# Fitting a helical minibinder to a PRC-barrel protein

How can a small helical protein grip a surface where charged side chains crowd around a few oily and aromatic ones? It must cover the nonpolar groups while finding partners for the polar groups it shields from water. That is the problem at this site on an archaeal PRC-barrel domain-containing protein.

Target sequence: MLAEILEKYKVINSVGNTIGKVKDIYLDLNTWNIVGFRISPGPLKKDFVLGPGEIVKFDTTDSTIIVNDDFEQDEIPKQPRKDMYPFDELKKHTVVDSEDKKIGKIYNLEIPYEKLKAFKVWRVLIKTGISERRLRLHPTEIKEVMETIKLKGREADYKEEAD

Starting binder, 64 residues: QRMSDEDEDTLDMLAHEYDVTRSEESLQAVIDYMAEKGGTLSYSADSRLRSLGIDVEAAQAAHQ

Predicted structure:
């Protein structure tokens, strides 16, 4: 599935009561695993982080996460950390190739949860600037995430993704 | 002599399964597929397999 779809998931407890909606995901940039979900419980309640370990069922048919009744609500990190990096923040950075050529920005992630039951990023999807080309590459191609995201290869080394 | 895009996509998912599980069975599946299909890998496929610690030269050399 795509991270964009995951950010639209509803969260309920085991008796069916609405907890909130997914608003963002957090990545560990050392492993490219999802390590948390930002949950918005509604306009009168503060957002919190839901750990993947609190998930009882992940229903891709109904786009629904079912959690333990006594799930823990963790605080939203005050700033991005390499081991707890918001996807919304990751999308803001310009991607450059190994020769510092500006490519575009990350717009999505591929996470094949259904087959492996794991929240590990398979592919990173980049939308190029003027050309509107869409590239896909593996997280291992990302050399560093700083004010820019620097790739190990040249733009021409990466496959295009069809719309 | 390049591995086809379709075969490389299959190899790519097998490599992801190894990345997730790190099991001997998933590693052997990657190696067996490379030996079966043969062919030169794209930059992306080659770079990823090496970053996973897979001996690309040995796997390719098993191609008949």
């Amino acid at each position: 599935m795509l991270a964009e779809i995951l950010e639209k998931y509803k969260v309920i407890n085991s008796v069916g009561n609405t907890i909130g909606k997914v608003k963002d995901i957090y990545l560990d940039l050392n492993t490219w695993n999802i390590v948390g979900f930002r949950i918005s419980p509604g306009p009168l309640k503060k957002d919190f982080v839901l750990g993947p370990g609190e998930i009882v069922k992940f229903d891709t048919t109904d786009s629904t996460i079912i959690v333990n009744d006594d799930f823990e609500q963790d605080e939203i990190p005050k700033q991005p950390r390499k081991d707890m990096y918001p996807f919304d923040e990751l999308k803001k950075h310009t991607v450059v190739d190994s020769e510092d050529k500006k490519i575009g920005k990350i717009y999505n992630l591929e996470i094949p949860y259904e087959k492996l039951k794991a929240f590990k990023v398979w592919r990173v999807l980049i939308k190029t600037g003027i050309s509107e080309r869409r590239l896909r590459l593996h997280p291992t191609e990302i050399k560093e995430v700083m004010e820019t995201i620097k790739l190990k290869g040249r733009e021409a080394d990466y496959k295009e993704e069809a719309d | 002599q390049r591995m086809s895009d379709e075969d490389e996509d299959t190899l790519d998912m097998l490599a992801h399964e190894y990345d997730v599980t790190r099991s001997e069975e998933s590693l052997q599946a990657v190696i067996d597929y490379m030996a079966e299909k043969g062919g030169t890998l794209s930059y992306s496929a080659d770079s990823r397999l090496r970053s996973l610690g897979i001996d690309v030269e040995a796997a390719q050399a098993a191609h008949q």

The binder's first helix lies against the target's Pro112, Leu116, Lys120 and Trp122, while its third helix meets His138, Thr140, Glu141 and Asp157. Every mutation is in the binder, and residues numbered above 64 always belong to the target. All structures and binding effects here are computed, not measured. Each round is compared with the current lead, which at first is the starting design.

## Round 1

Is combining M13F, Y43E and R48Y predicted to be deleterious to binding? Yes, severely, and no reliable pose emerges. In the current lead, Met13 rests on the target's Pro112 and Trp122, Tyr43 hydrogen-bonds to Glu141, and Arg48 to His138. Glu43 would face the acidic Glu141 and Asp157, a plausible repulsion, but the three effects cannot be separated.

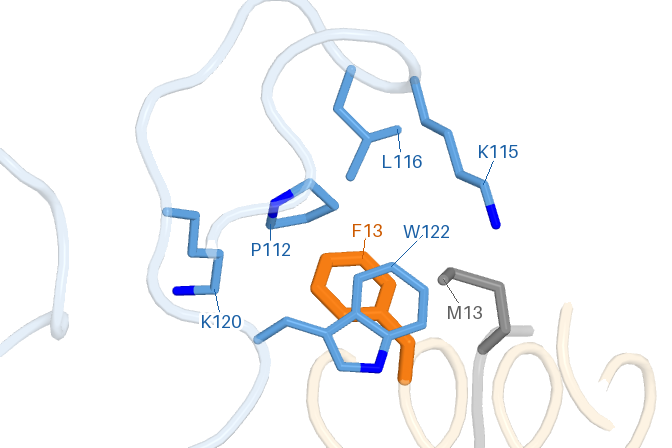
M13F near Pro112 and Trp122, with the old side chain gray, the new one orange and target residues blue. Here and below, any dashes link polar atoms that lie close in one sampled model; the text goes by what most predictions agree on, which may be fewer bonds.

## Round 2

If we swap in D12H, Y43K and S47K, is the binder expected to hold on any differently? Yes, it largely loses hold, with no dependable placement. Asp12 ordinarily pairs with the target's Arg123 and hydrogen-bonds to Trp122 and His138, while Tyr43 and Ser47 both bond to Glu141. Altering both polar clusters leaves the cause open.

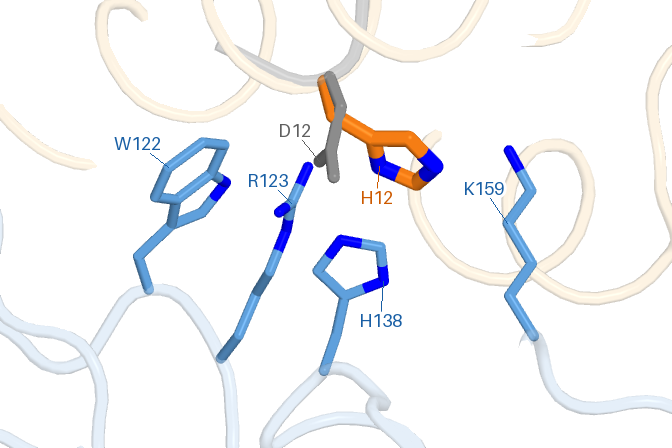
D12H overlaid on the earlier design's pose, beside target Trp122, Arg123 and His138.

## Round 3

Are D12E, M13V and E17A together harmful or helpful to the modelled complex? Very harmful; its arrangement becomes uncertain. Glu12 keeps the charge but lengthens the side chain, Val13 has less reach toward the target's Trp122, and Ala17 cannot pair with Lys115. Any of these could contribute.

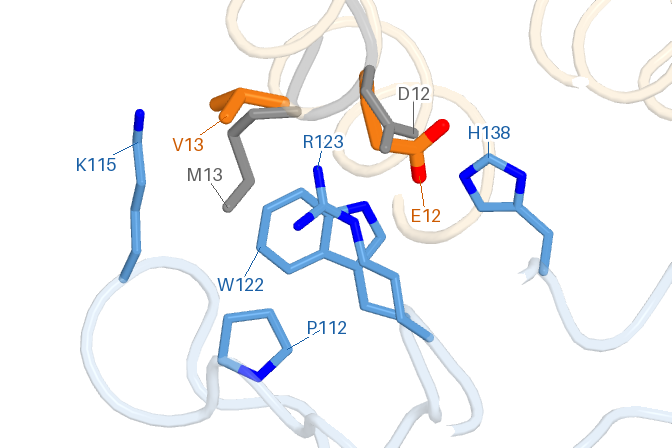
D12E and M13V overlaid on the earlier pose, near target Pro112, Trp122 and Arg123.

## Round 4

Is the variant with D19E, S44N and R48V predicted to strengthen or weaken binding? To weaken it greatly, leaving no trustworthy pose. The original residues supply a salt bridge to the target's Lys120, a hydrogen bond to the Asp157 backbone and another to His138, respectively. Which replacement matters is unresolved.

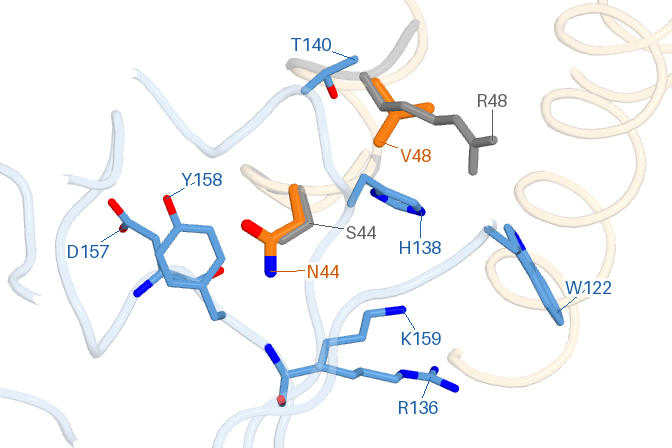
S44N and R48V overlaid on the earlier pose, near target His138 and Asp157.

## Round 5

Is the set E8F, H16Y and D19G deleterious to computed binding? Yes, strongly, and the binder finds no convincing position. The acids that pair with the target's Lys159 and Lys120 are both removed, and glycine can loosen a helix. The effect of Tyr16 cannot be read from this mixture.

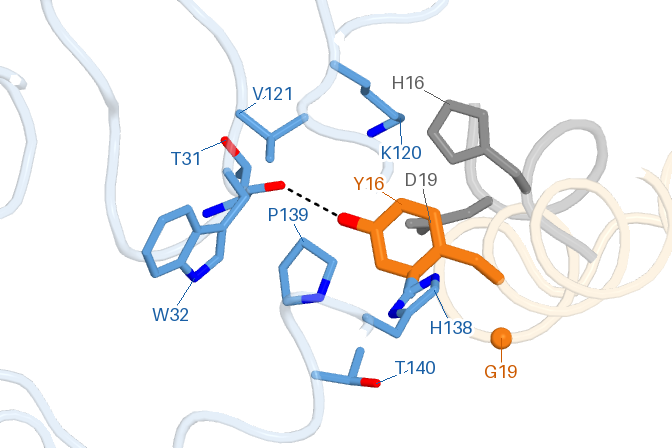
H16Y and D19G, with target residues including Trp32, Lys120 and His138.

## Round 6

With E17Y alone, does the modelled binder hold on any differently? Yes, far less well. Glu17 forms a salt bridge with the target's Lys115 and leans on Leu116; tyrosine keeps only the Leu116 contact. That loss need not explain so large a drop, and the bulky ring may simply suit this spot poorly.

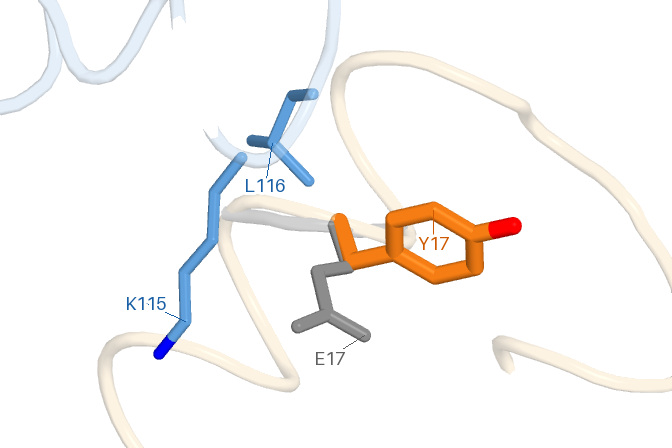
E17Y beside target Lys115 and Leu116.

## Round 7

Are E17K, R48Q and S51A expected to harm or help the complex? To harm it badly, and no clear pose results. Lys17 would bring a positive charge toward the target's Lys115, while the other mutations alter contacts with His138 and Thr140. Repulsion is one possibility among several. The starting design remains the current lead.

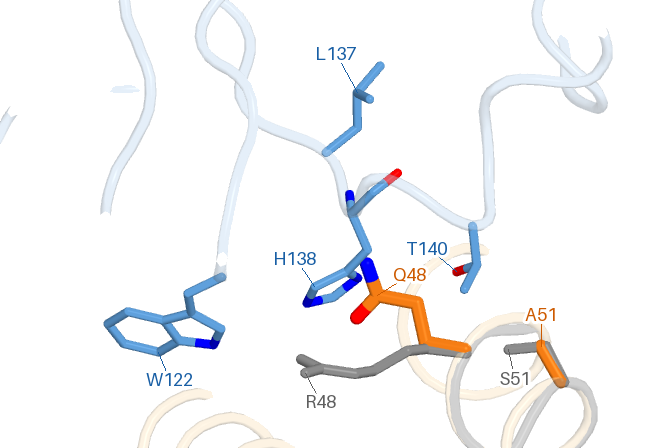
R48Q and S51A overlaid on the earlier pose, near target His138 and Thr140.

## Round 8

Is H16Y predicted to strengthen or weaken binding? To strengthen it. Histidine already packs against the target's Pro112, Lys120 and Trp122. Tyrosine keeps these neighbors, reaches Leu116 and adds a hydrogen bond to the Lys120 backbone. The longer ring and its hydroxyl apparently satisfy both the nonpolar and polar parts of this patch. This variant becomes the current lead.

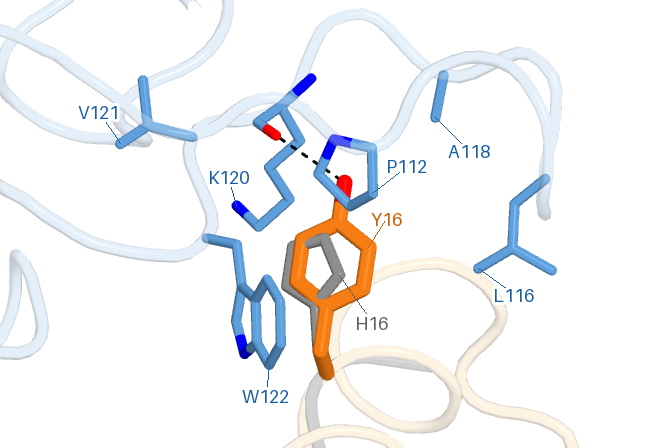
H16Y among target Pro112, Leu116, Lys120 and Trp122.

## Round 9

Is D12L deleterious to predicted binding? Yes, drastically, with no credible pose remaining. Leucine resembles aspartate in shape but can neither pair with the target's Arg123 nor hydrogen-bond to Trp122 and His138. Because this mutation stands alone, it suggests that the carboxylate is central to the interface.

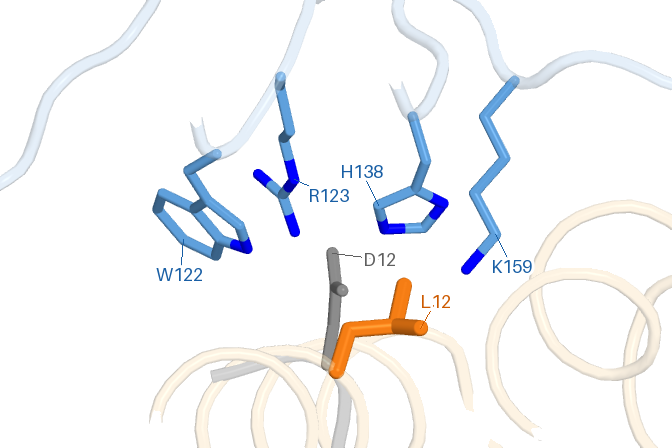
D12L overlaid on the earlier pose, beside target Trp122, Arg123 and His138.

## Round 10

If we introduce M13E, Y16M and Y43R, does the computed grip change? Yes, it is much weaker. Glu13 gains a salt bridge to the target's Lys115 but leaves Pro112, and Met16 loses contact with Lys120. Arg43 pairs with Glu141 and Asp157 but gives up tyrosine's broad packing. Binder Asp12 also parts from His138. The new charge pairs seem unable to repay these losses.

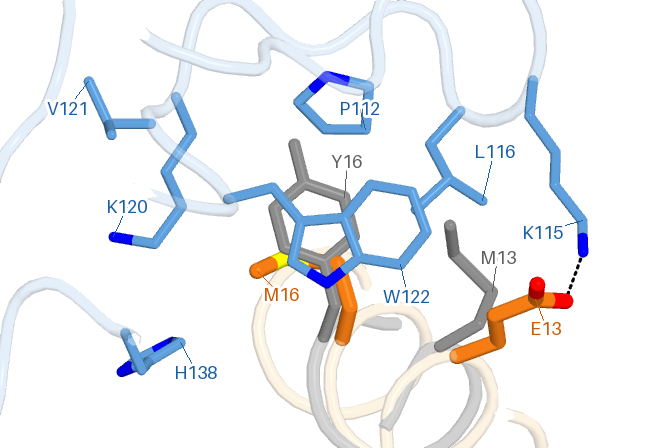
Y16M and M13E near target Pro112, Lys115, Lys120 and Trp122.

## Round 11

Is R48Y harmful or helpful to the predicted complex? Helpful. In the current lead, Arg48 only packs against the target's His138, and tyrosine does likewise, while binder Asp12 loses its hydrogen bond to Trp122. These contacts do not explain the gain, though a flat ring may sit better against histidine than a flexible, charged chain. R48Y is carried forward.

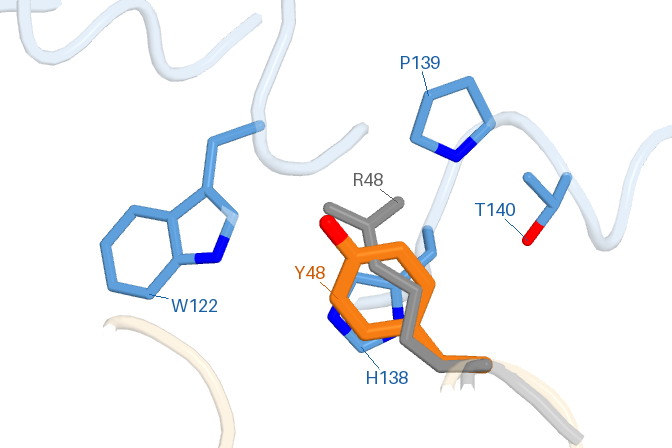
R48Y beside target Trp122, His138 and Thr140.

## Round 12

Are D5S, V20I and Y43F together predicted to strengthen or weaken binding? To weaken it sharply. Position 5 has no lasting target contact, and Ile20 keeps valine's neighbors. Phe43 packs as tyrosine does but cannot hydrogen-bond to the target's Glu141. Elsewhere, contacts appear with Glu160 and Glu161, while the Glu8–Lys159 and Ser51–Thr140 links vanish. The missing hydroxyl is a reasonable suspect, though it is not tested alone.

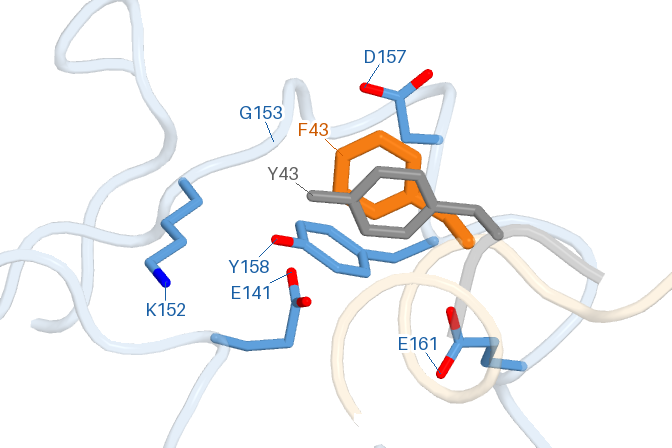
Y43F near target Glu141, Asp157 and Tyr158.

## Round 13

Is the trio M13Y, S44Y and S51L expected to be deleterious? Yes, very. Tyr13 lacks methionine's contact with the target's Lys115, and Leu51 gives up the hydrogen bond to Thr140. Tyr44 packs on Leu137, His138 and Lys159, where serine only grazes the surface, but binder Val20 and Tyr43 lose some packing. The added bulk may shift how the helices sit.

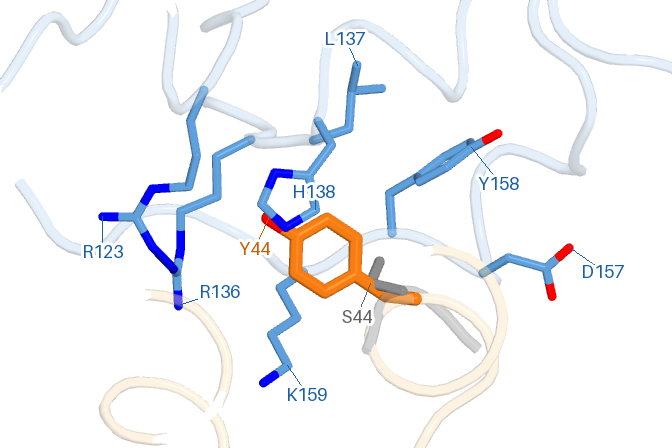
S44Y near target Leu137, His138 and Lys159.

## Round 14

If we swap in E17I, does the modelled binder hold on any differently? Not really; it is about the same. Isoleucine drops the contacts with the target's Lys115 and keeps the one with Leu116. The salt bridge therefore looks dispensable, which points to the ring itself as the trouble in round 6. The current lead keeps Glu17.

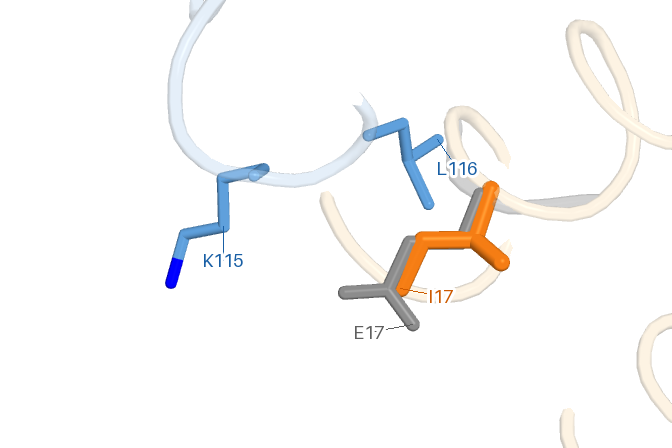
E17I beside target Lys115 and Leu116.

## Round 15

Are E17I, T40A and A45V together harmful or helpful in the computed complex? Helpful. Ile17 again rests on the target's Leu116, Ala40 sits in a loop with no stable target contact, and Val45 just brushes Lys159. Binder Asp12 regains its bond to Trp122, while Val20 leaves Ala118. Since E17I alone is neutral, the gain presumably involves the other mutations, perhaps through the binder's own shape. All three enter the current lead.

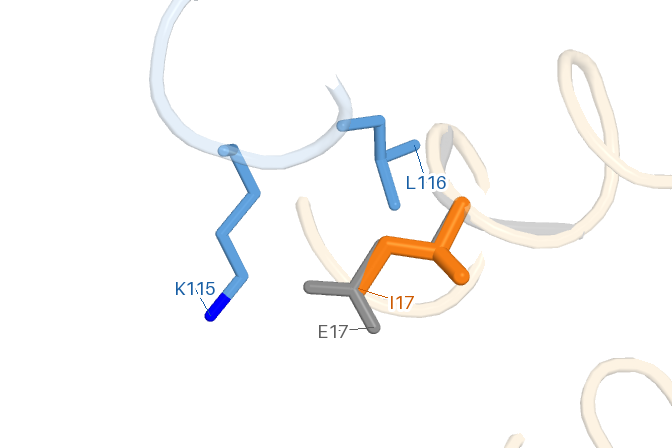
E17I in this variant, with target Lys115 and Leu116.

## Round 16

Is the variant with Y16F, I17E and S44G predicted to strengthen or weaken binding? To weaken it. Phe16 keeps the ring's packing and adds the target's Val121, but cannot bond to the Lys120 backbone. Glu17 touches Leu116 without recovering its salt bridge, and Gly44 hardly meets the target. The Ser51–Thr140 bond also goes. The result fits a useful Tyr16 hydroxyl, although glycine might also unsettle the third helix.

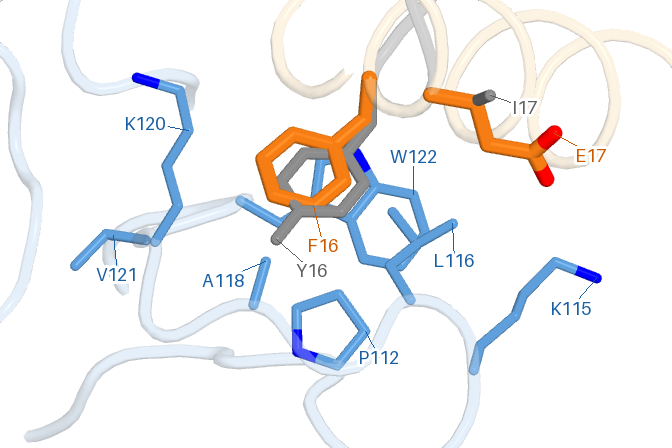
Y16F and I17E near target Leu116, Lys120 and Trp122.

## Round 17

Is E8A deleterious to predicted binding? Yes. Alanine cannot keep the salt bridge to the target's Lys159, and neighboring Asp9 loses its own to Arg136. New contacts between binder Ser44 and Glu161 evidently do not compensate. This basic stretch of the target seems to favor acidic partners.

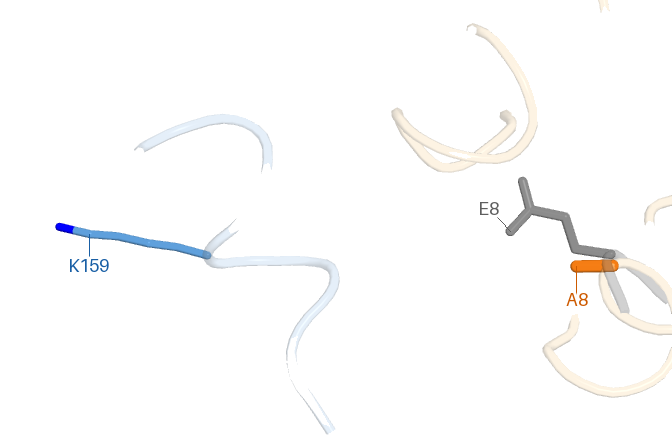
E8A beside target Lys159.

## Round 18

With S44E, is the binder expected to hold on any differently? Yes, less well. Glutamate packs against the target's Leu137 and His138, which is more than serine's glancing contacts achieve, but forms no salt bridge. Binder Asp9 gains one with Arg123, while Ser51 loses its bond to Thr140. A larger side chain may nudge the third helix out of place.

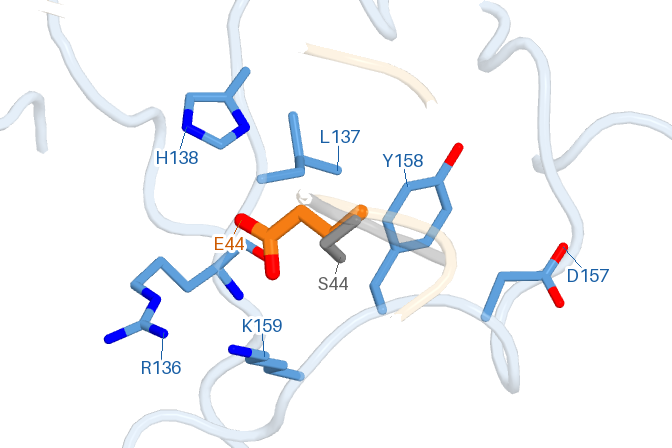
S44E near target Leu137, His138 and Asp157.

## Round 19

Is D12W harmful or helpful to the modelled complex? Very harmful. Tryptophan spreads across the target's Trp122, Arg123, Arg136, Leu137, His138 and Lys159, but forfeits aspartate's hydrogen bonds and salt bridge. Binder Asp9 picks up charge pairs, while the Asp19–Lys120 and Ser51–Thr140 links break. Wider contact apparently cannot replace a well-placed carboxylate.

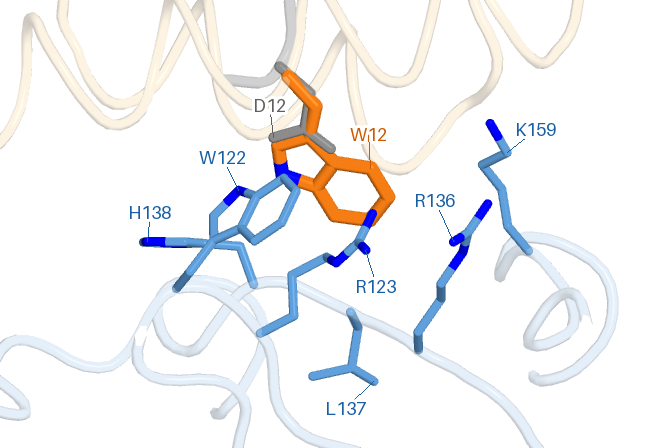
D12W among target Trp122, Arg123, Arg136 and His138.

## What this target wants from a binder

The best design comes from round 15 and carries H16Y, E17I, T40A, A45V and R48Y. It is predicted to bind far better than the start, with a confidently modelled interface.

Final binder: QRMSDEDEDTLDMLAYIYDVTRSEESLQAVIDYMAEKGGALSYSVDSYLRSLGIDVEAAQAAHQ

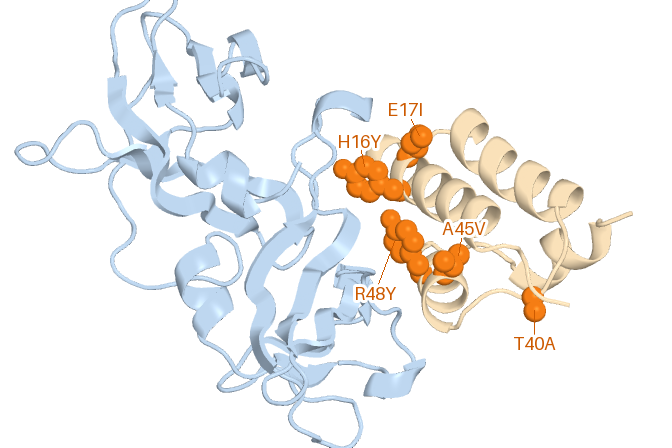
The final complex, with the target pale blue, the binder pale orange and side chains that differ from the start as orange spheres.

On the first helix, the predictions favor a short acid at position 12, facing the target's Trp122, Arg123 and His138. Every variant that replaces it fares far worse. They also favor an acid at position 8 for Lys159, and the final design retains Asp9 and Asp19 opposite Arg136 and Lys120. Tyrosine at 16 combines packing with a backbone hydrogen bond, while Met13, Ile17, Val20 and Thr21 help cover the patch around Pro112 and Leu116.

On the third helix, the predictions favor tyrosine at 48 against the target's His138 and a small serine at 44. Tyr43 and Ser47 bond to Glu141, and Ser51 to Thr140; these look worth keeping, though none is mutated alone. Ala40 and Val45 belong to the favored combination, but their separate roles are unknown.

The predictions argue against nonpolar residues at 12, tyrosine at 17, glutamate at 44 and, less certainly, removing the hydroxyls at 16 and 43. Above all, they disfavor buying extra surface contact at the cost of well-placed polar bonds.